# A minibinder on the edge strand of an elongation factor domain

The surface this binder covers, on an elongation factor EFG domain-containing protein from Ecdysozoa, is an exposed β-strand near the N-terminus with largely hydrophobic patches on either side.

The target sequence is: MGKWQVLEPIMNVEVSCPSEYQGELIGQVSRRNGVLISTDDSNNWFTINAEVPLNDMFGFATELRSSTQGKGDYTMEYCRYSPARADLTQHLIEQYNQQLEANRLMKKKNK

The 88-residue starting binder is: PSLREALIELGEALRDTVVAVDEEAGIRRFNSALYELKRRFDVRELAILYFAREDDDEEESEVVVLVRYIRKDDPDREERELFIELNN

Here is the predicted structure of the unmutated complex.
């Protein structure tokens, strides 16, 4: 009997914006399950270094630019993987099984 | 190379990170593949997750990568998903 393990990449993310938007950055990173490593506020620029699951970075570029009037920017780099939360794991397994069933039905139709 | 082939390459790099004895080399391979994908293809957003299963009765392992992405110039910003089975 096989047991699925779902792992997600954890990204090292650096986000910066003019200091007036720092609350927006902190909030967005926090809502995306980011773990703050450090922050810097100098020369009217605010920078966050955080670790954020890659799956939780989806849509971040759009939200960042919208909430900072196009002035926020970020980069990210893979650093490790971690087990996904149990509810996400179960959801993804079910989603994959549904896709397999759909593919199987398509093969029967072609037969 | 097509976008699908580039996404497969990224998934393989992630798999190597998971099973690698040299984790640092795996990290470098993944970051290089990610950089090349973003540079060469019109992908605005990318998320990738790694699935792995090991069957106790057989040495067979099954690795599946789910890739979620949005094309940069998609006016509807449609989220796309692709499950990629990695064999060997």
């Amino acid at each position: 009997m096989g047991k699925w393990q779902v792992l997600e990449p954890i990204m090292n993310v650096e986000v910066s914006c003019p200091s007036e938007y720092q609350g927006e950055l902190i909030g967005q990173v926090s809502r995306r399950n980011g773990v703050l490593i450090s922050t810097d506020d100098s020369n009217n620029w605010f920078t966050i270094n955080a670790e954020v699951p890659l799956n939780d970075m989806f849509g971040f570029a759009t939200e960042l630019r919208s909430s900072t009037q196009g002035k926020g920017d970020y980069t990210m780099e893979y650093c490790r993987y971690s087990p996904a939360r149990a509810d996400l794991t179960q959801h993804l397994i079910e989603q994959y099984n549904q896709q397999l069933e759909a593919n199987r039905l398509m093969k029967k139709k072609n037969k | 190379p097509s976008l699908r082939e580039a996404l497969i390459e990224l998934g393989e790099a992630l798999r190597d990170t998971v099973v690698a004895v040299d984790e640092e080399a795996g990290i470098r391979r993944f970051n290089s593949a990610l950089y090349e994908l973003k540079r060469r293809f019109d992908v605005r957003e990318l998320a990738i997750l790694y699935f792995a299963r090991e069957d106790d009765d057989e040495e067979e392992s099954e690795v599946v990568v789910l890739v979620r992405y949005i094309r940069k110039d998609d006016p509807d910003r449609e989220e796309r998903e692709l499950f990629i089975e990695l064999n060997n």

The binder's first strand pairs with the backbone of target Gln5 and Leu7. Its helices cover target Pro9, Tyr78 and Tyr81, while its sheet reaches from target Phe58 to Trp4 and Tyr96. All structures and effects on binding here are computed, not measured. Each mutant is made from, and compared with, the best design so far, which I call the template.

## The helices and the sheet beneath them

We begin with L14F+V64R. Binder Leu14, in the first helix, rests on target Pro9 and Tyr78; Val64, in the second strand, lies against target Trp4 and Tyr96. In terms of predicted binding, the pair is a large improvement and becomes the template. Phe14 keeps the leucine's partners and adds target Leu7, Glu8 and Tyr81, while Arg64 keeps only Tyr96. The ring plausibly fills this patch better, though the two changes cannot be separated.

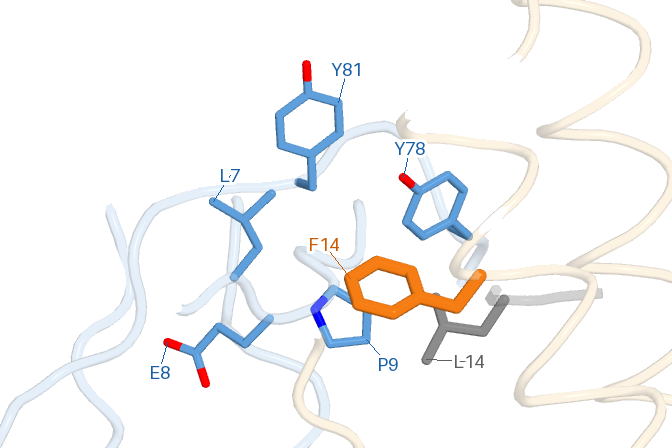
L14F among target Leu7, Glu8, Pro9, Tyr78 and Tyr81, with the old side chain gray, the new one orange and target residues blue. Here and below, any dashes link polar atoms that lie close in one sampled model; some don't hold up in repeat predictions, and the text doesn't count them.

L34S changes a second-helix leucine that just grazes target Met11. If it were made, binding would be expected to suffer badly, so Leu34 stays. The mutant cannot be placed reliably on the target. With so little direct contact at stake, I suspect the leucine supports the binder's own core.

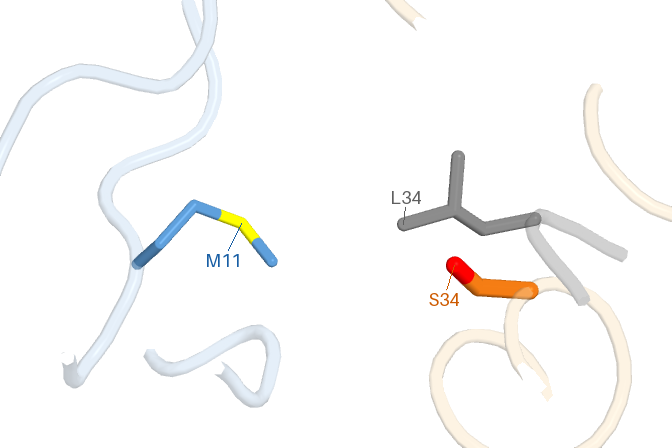
L34S beside target Met11.

V65F alters a second-strand valine with no consistent target contact. The computed verdict on binding is strongly unfavorable, and the template stands. Phe65 finds no lasting partner on the target either, although binder Leu34 now meets target Leu54. The contacts do not explain the loss; perhaps the ring crowds the fold.

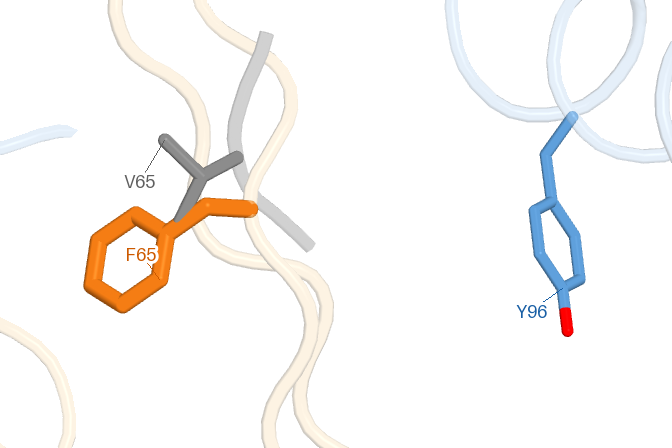
V65F, shown with target Tyr96.

I48L sits in the first strand, where binder Ile48 touches target Pro9 and makes a backbone hydrogen bond to target Asn55. Predicted binding increases, and Leu48 is carried forward. It preserves both interactions, and binder Asp55 gains contact with target Gly2. Moving the side-chain branch away from the backbone may let the strand settle more comfortably.

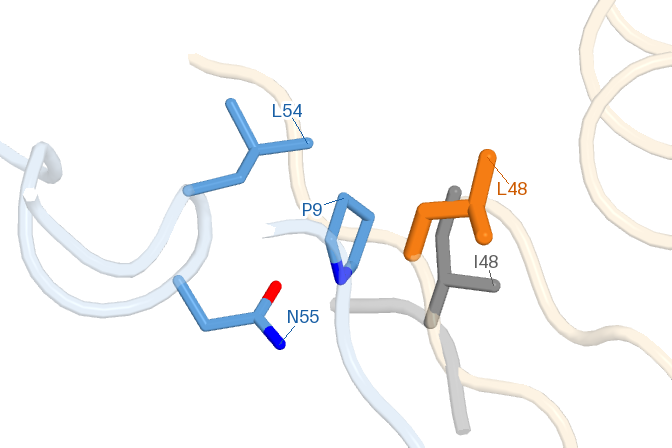
I48L with target Pro9, Leu54 and Asn55.

## The paired strands and their flanks

F14Y+A52V changes the binder ring lying among target Leu7, Glu8, Pro9, Tyr78 and Tyr81, and the first-strand alanine whose backbone pairs with target Gln5. It leaves a weaker binder in the prediction and is set aside. Val52 keeps the pairing and reaches target Leu7, but the binder shifts: Tyr14 has no stable contact, and binder Thr17 lets go of target Tyr78. A hydroxyl may be hard to bury here, though the valine could contribute.

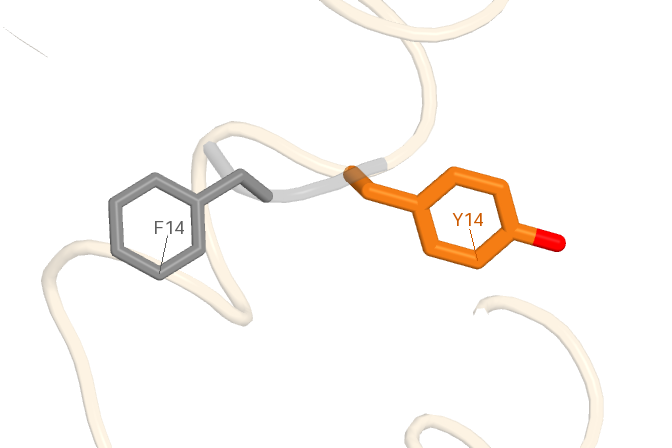
F14Y, with the old binder overlaid on the new pose and no target residue near enough to draw.

A6L+A52Y takes the same Ala52, paired with target Gln5, together with first-helix Ala6, which has no regular target partner. Modelled binding by this mutant surpasses that of the template, so both changes are kept. Leu6 remains off the interface, Tyr52 retains the backbone bond, and binder Phe51 gains target Tyr96. Tyrosine may favor the strand conformation, or leucine may firm up the fold; neither is tested alone.

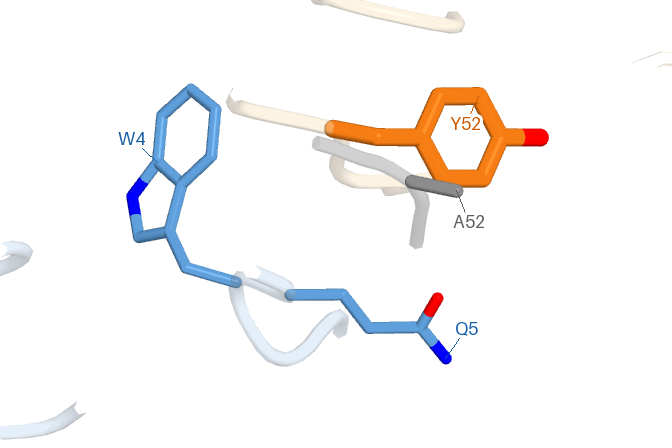
A52Y alongside target Trp4 and Gln5.

F14M+Y52A replaces the binder ring spanning the patch from target Leu7 to Tyr78 and Tyr81, and restores alanine opposite target Gln5. For predicted binding this is a long step backward, and the template is unchanged. Ala52 still pairs with Gln5, and Met14 holds target Leu7, Glu8 and Pro9 but misses both tyrosines. Lost aromatic packing is a likely cause, possibly compounded by the reversion.

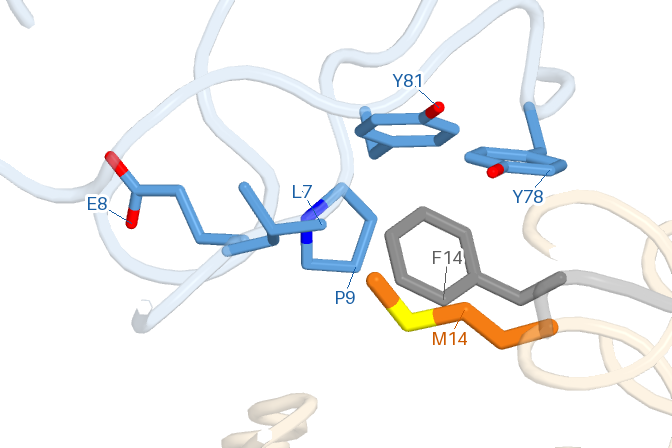
F14M among target Leu7, Glu8, Pro9, Tyr78 and Tyr81.

L66V shortens a second-strand residue that leans on target Phe58. Were it made, binding would be expected to stay about the same, and the template keeps Leu66. Val66 has no persistent target contact, which suggests that this particular touch on Phe58 is dispensable.

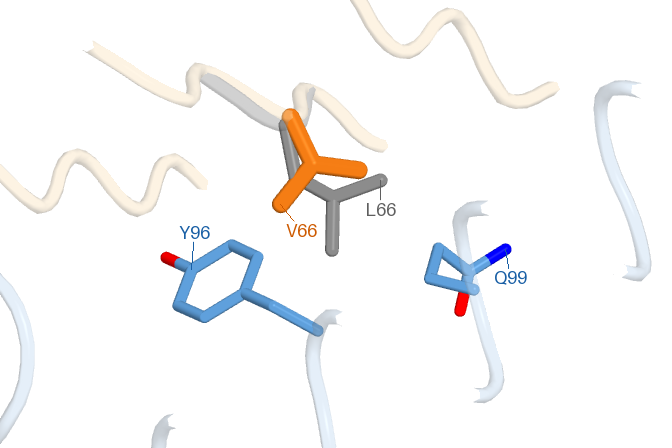
L66V with target Tyr96 and Gln99, the old binder overlaid on the new pose.

N31Y+R64Q involves both flanks. Binder Asn31, in the second helix, lies against target Glu77 and Tyr78 and hydrogen-bonds to the latter's backbone; binder Arg64 touches target Tyr96 and bonds to Gln99. The predicted effect on binding is very unfavorable, and neither change is kept. No trustworthy arrangement of the complex emerges. A bulky tyrosine probably cannot reproduce asparagine's short reach to the backbone, but losing the arginine may matter too.

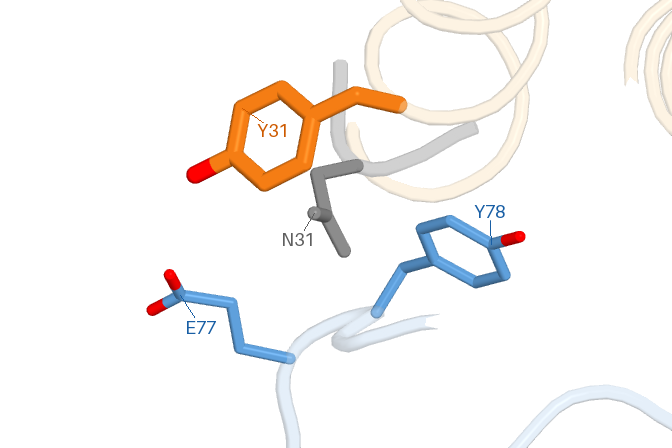
N31Y next to target Glu77 and Tyr78.

Y50V+E54L lies in the first strand. Binder Tyr50 meets target Leu7 through both backbone pairing and packing, while Glu54 brushes target Gly2 and Lys3. Computed binding falls sharply, so the template stays. Val50 keeps the hydrogen bond without the packing, Leu54 only skims Lys3, and binder Glu62 loses target Tyr96. Valine may be too short to cover Leu7, although the glutamate's share is unknown.

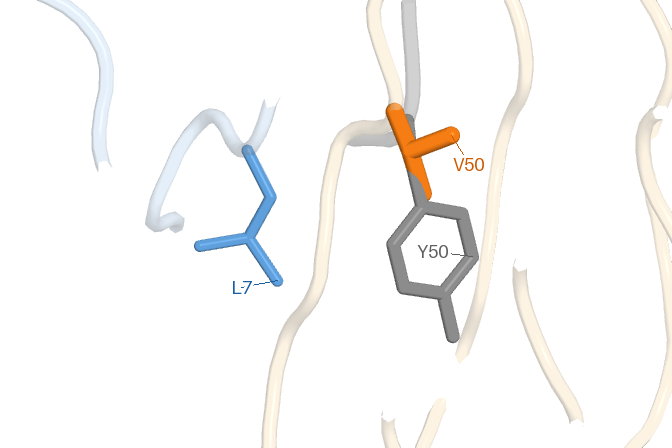
Y50V opposite target Leu7.

L46I+F51M is on the same strand, where binder Leu46 contacts target Leu54, and Phe51 nestles among target Trp4, Val6, Leu92 and Tyr96. It leaves a binder predicted to be about equally good, and is not adopted. Ile46 keeps Leu54, while Met51 retains only Trp4 and Val6. Binder Tyr52 now lies against target Gln5 and Leu7, which may compensate.

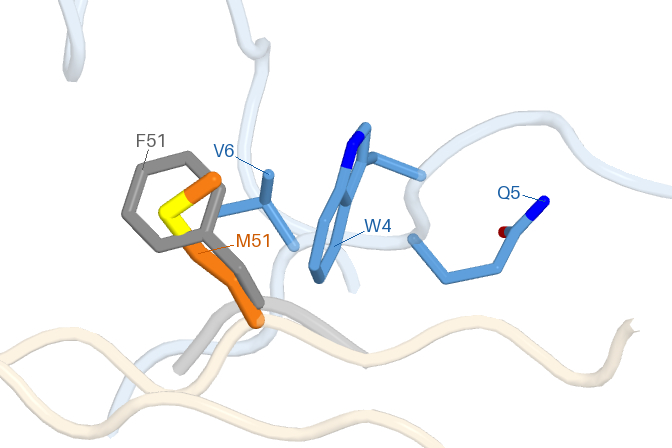
F51M with target Trp4, Gln5 and Val6, the old binder overlaid on the new pose.

I27L+L66I swaps isomers at second-helix Ile27, which touches target Tyr78, and at binder Leu66, against target Phe58. Predicted binding trails that of the template, which is retained. Leu27 adds target Cys79, but Ile66 and binder Ala47 both lose Phe58, and binder Arg64 loses its bond to target Gln99. Since L66V gives up Phe58 at no evident cost, the wider loosening or Leu27 seems the likelier cause.

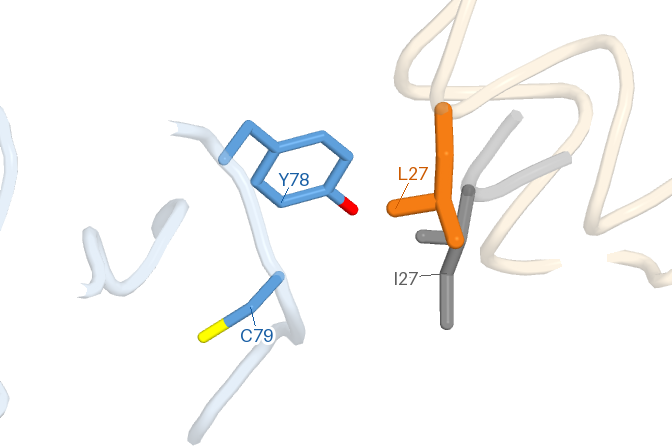
I27L beside target Tyr78 and Cys79.

F51K+S61L changes the binder ring among target Trp4, Val6, Leu92 and Tyr96, plus a second-strand serine with no settled target contact. In terms of modelled binding it is a major setback, and is dropped. The binder has no dependable docking position. Given that methionine is tolerated at 51, I suspect the cost of burying a charge, though Leu61 cannot be excluded.

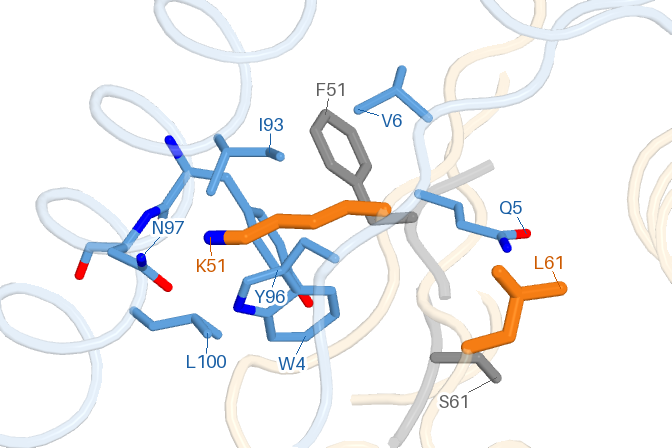
F51K+S61L overlaid on the earlier pose, with target Trp4, Gln5, Val6, Ile93, Tyr96, Asn97 and Leu100.

## The rim of the sheet and the target's N-terminus

R44Q sits early in the first strand, where binder Arg44 has only glancing contact with target Thr62. If it were made, binding would be expected to improve, and Gln44 joins the template. It is just as marginal against Thr62, but binder Phe30, Ala47 and Tyr52 gain target Pro9, Asn55 and Gln5 respectively, while binder Glu62 and Arg64 lose target Tyr96. Removing a positive charge near target Arg65 might help; the local contacts offer no explanation.

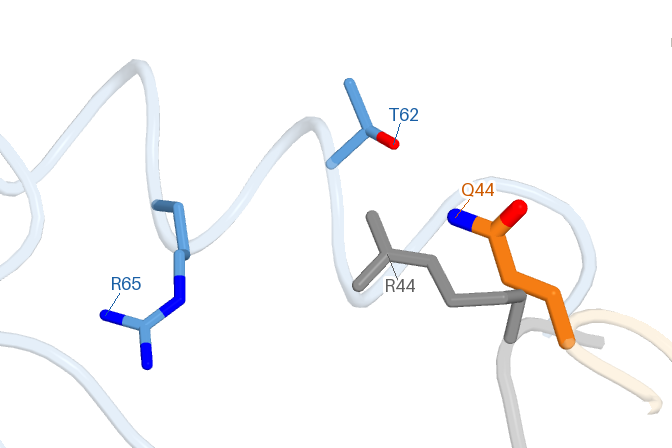
R44Q near target Thr62 and Arg65.

Y69F removes the hydroxyl from a second-strand tyrosine that makes no sustained target contact. The call on predicted binding is strongly unfavorable, so Tyr69 stays. Phe69 is likewise off the interface, and binder Glu54 loses its backbone pairing with target Gly2. The hydroxyl may secure the binder's own structure, but that is conjecture.

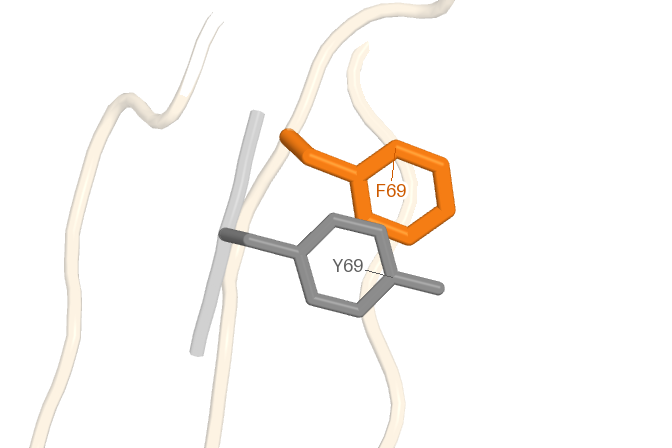
Y69F, with the old binder overlaid on the new pose and no target residue close enough to show.

D55E+D56Y lies in the loop after the first strand. Binder Asp55 lightly touches target Met1 and Gly2, and Asp56 hydrogen-bonds to the Met1 backbone. The pair leaves a weaker predicted binder and is not kept. Glu55 grazes Met1, and Tyr56 rests on it without the bond. Farther away, binder Phe14 loses target Glu8, Pro9 and Tyr78 as the first helix gains contacts with target Tyr81, hinting that this loop helps position the whole binder.

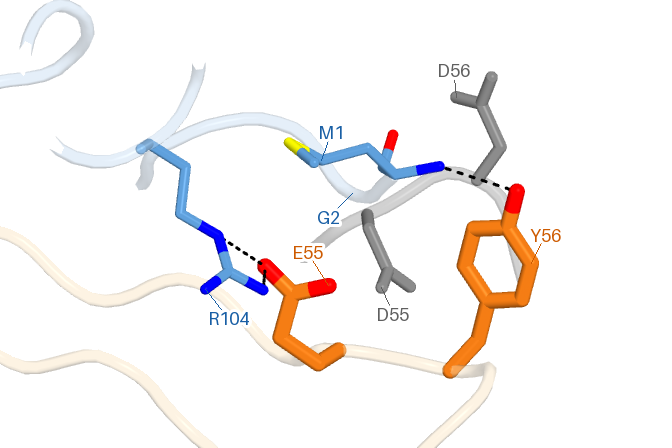
D55E+D56Y with target Met1, Gly2 and Arg104, the old binder overlaid on the new pose.

## The whole interface

The best design carries A6L+L14F+R44Q+I48L+A52Y+V64R. It is predicted to bind far better than the start, with a confidently modelled interface.

Its sequence is: PSLRELLIELGEAFRDTVVAVDEEAGIRRFNSALYELKRRFDVQELALLYFYREDDDEEESEVRVLVRYIRKDDPDREERELFIELNN

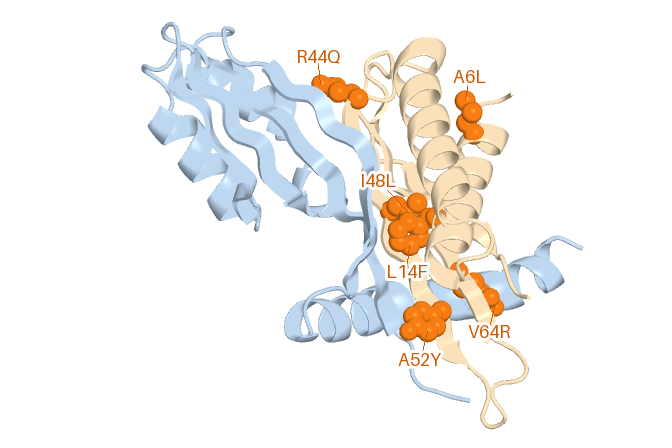
The final complex, with the target pale blue, the binder pale orange and side chains that differ from the start as orange spheres.

The predictions favor a binder strand whose positions 50, 52 and 54 pair with the backbone of target Leu7, Gln5 and Gly2. Along it they favor leucine at 48 against target Pro9, tyrosines at 50 and 52 over Leu7, and glutamine over arginine at 44. Position 51 appears to need a hydrophobic side chain, phenylalanine or methionine, against target Trp4 and Val6. On the helical side, the preferred binder has Phe14 between target Pro9, Tyr78 and Tyr81, with Asn31 bonding to the Tyr78 backbone. Binder Arg64, against target Trp4 and Leu100, and Asp56, bonded to target Met1, extend the interface. Apart from positions 44 and 48, these preferences rest on paired changes.

With the same caution, the predictions argue against tyrosine or methionine at binder position 14, bulk at 31, a short side chain at 50 and lysine at 51. They also favor leaving binder Leu34, Val65 and Tyr69 alone: these hardly meet the target, yet the single change tried at each costs a great deal of predicted binding.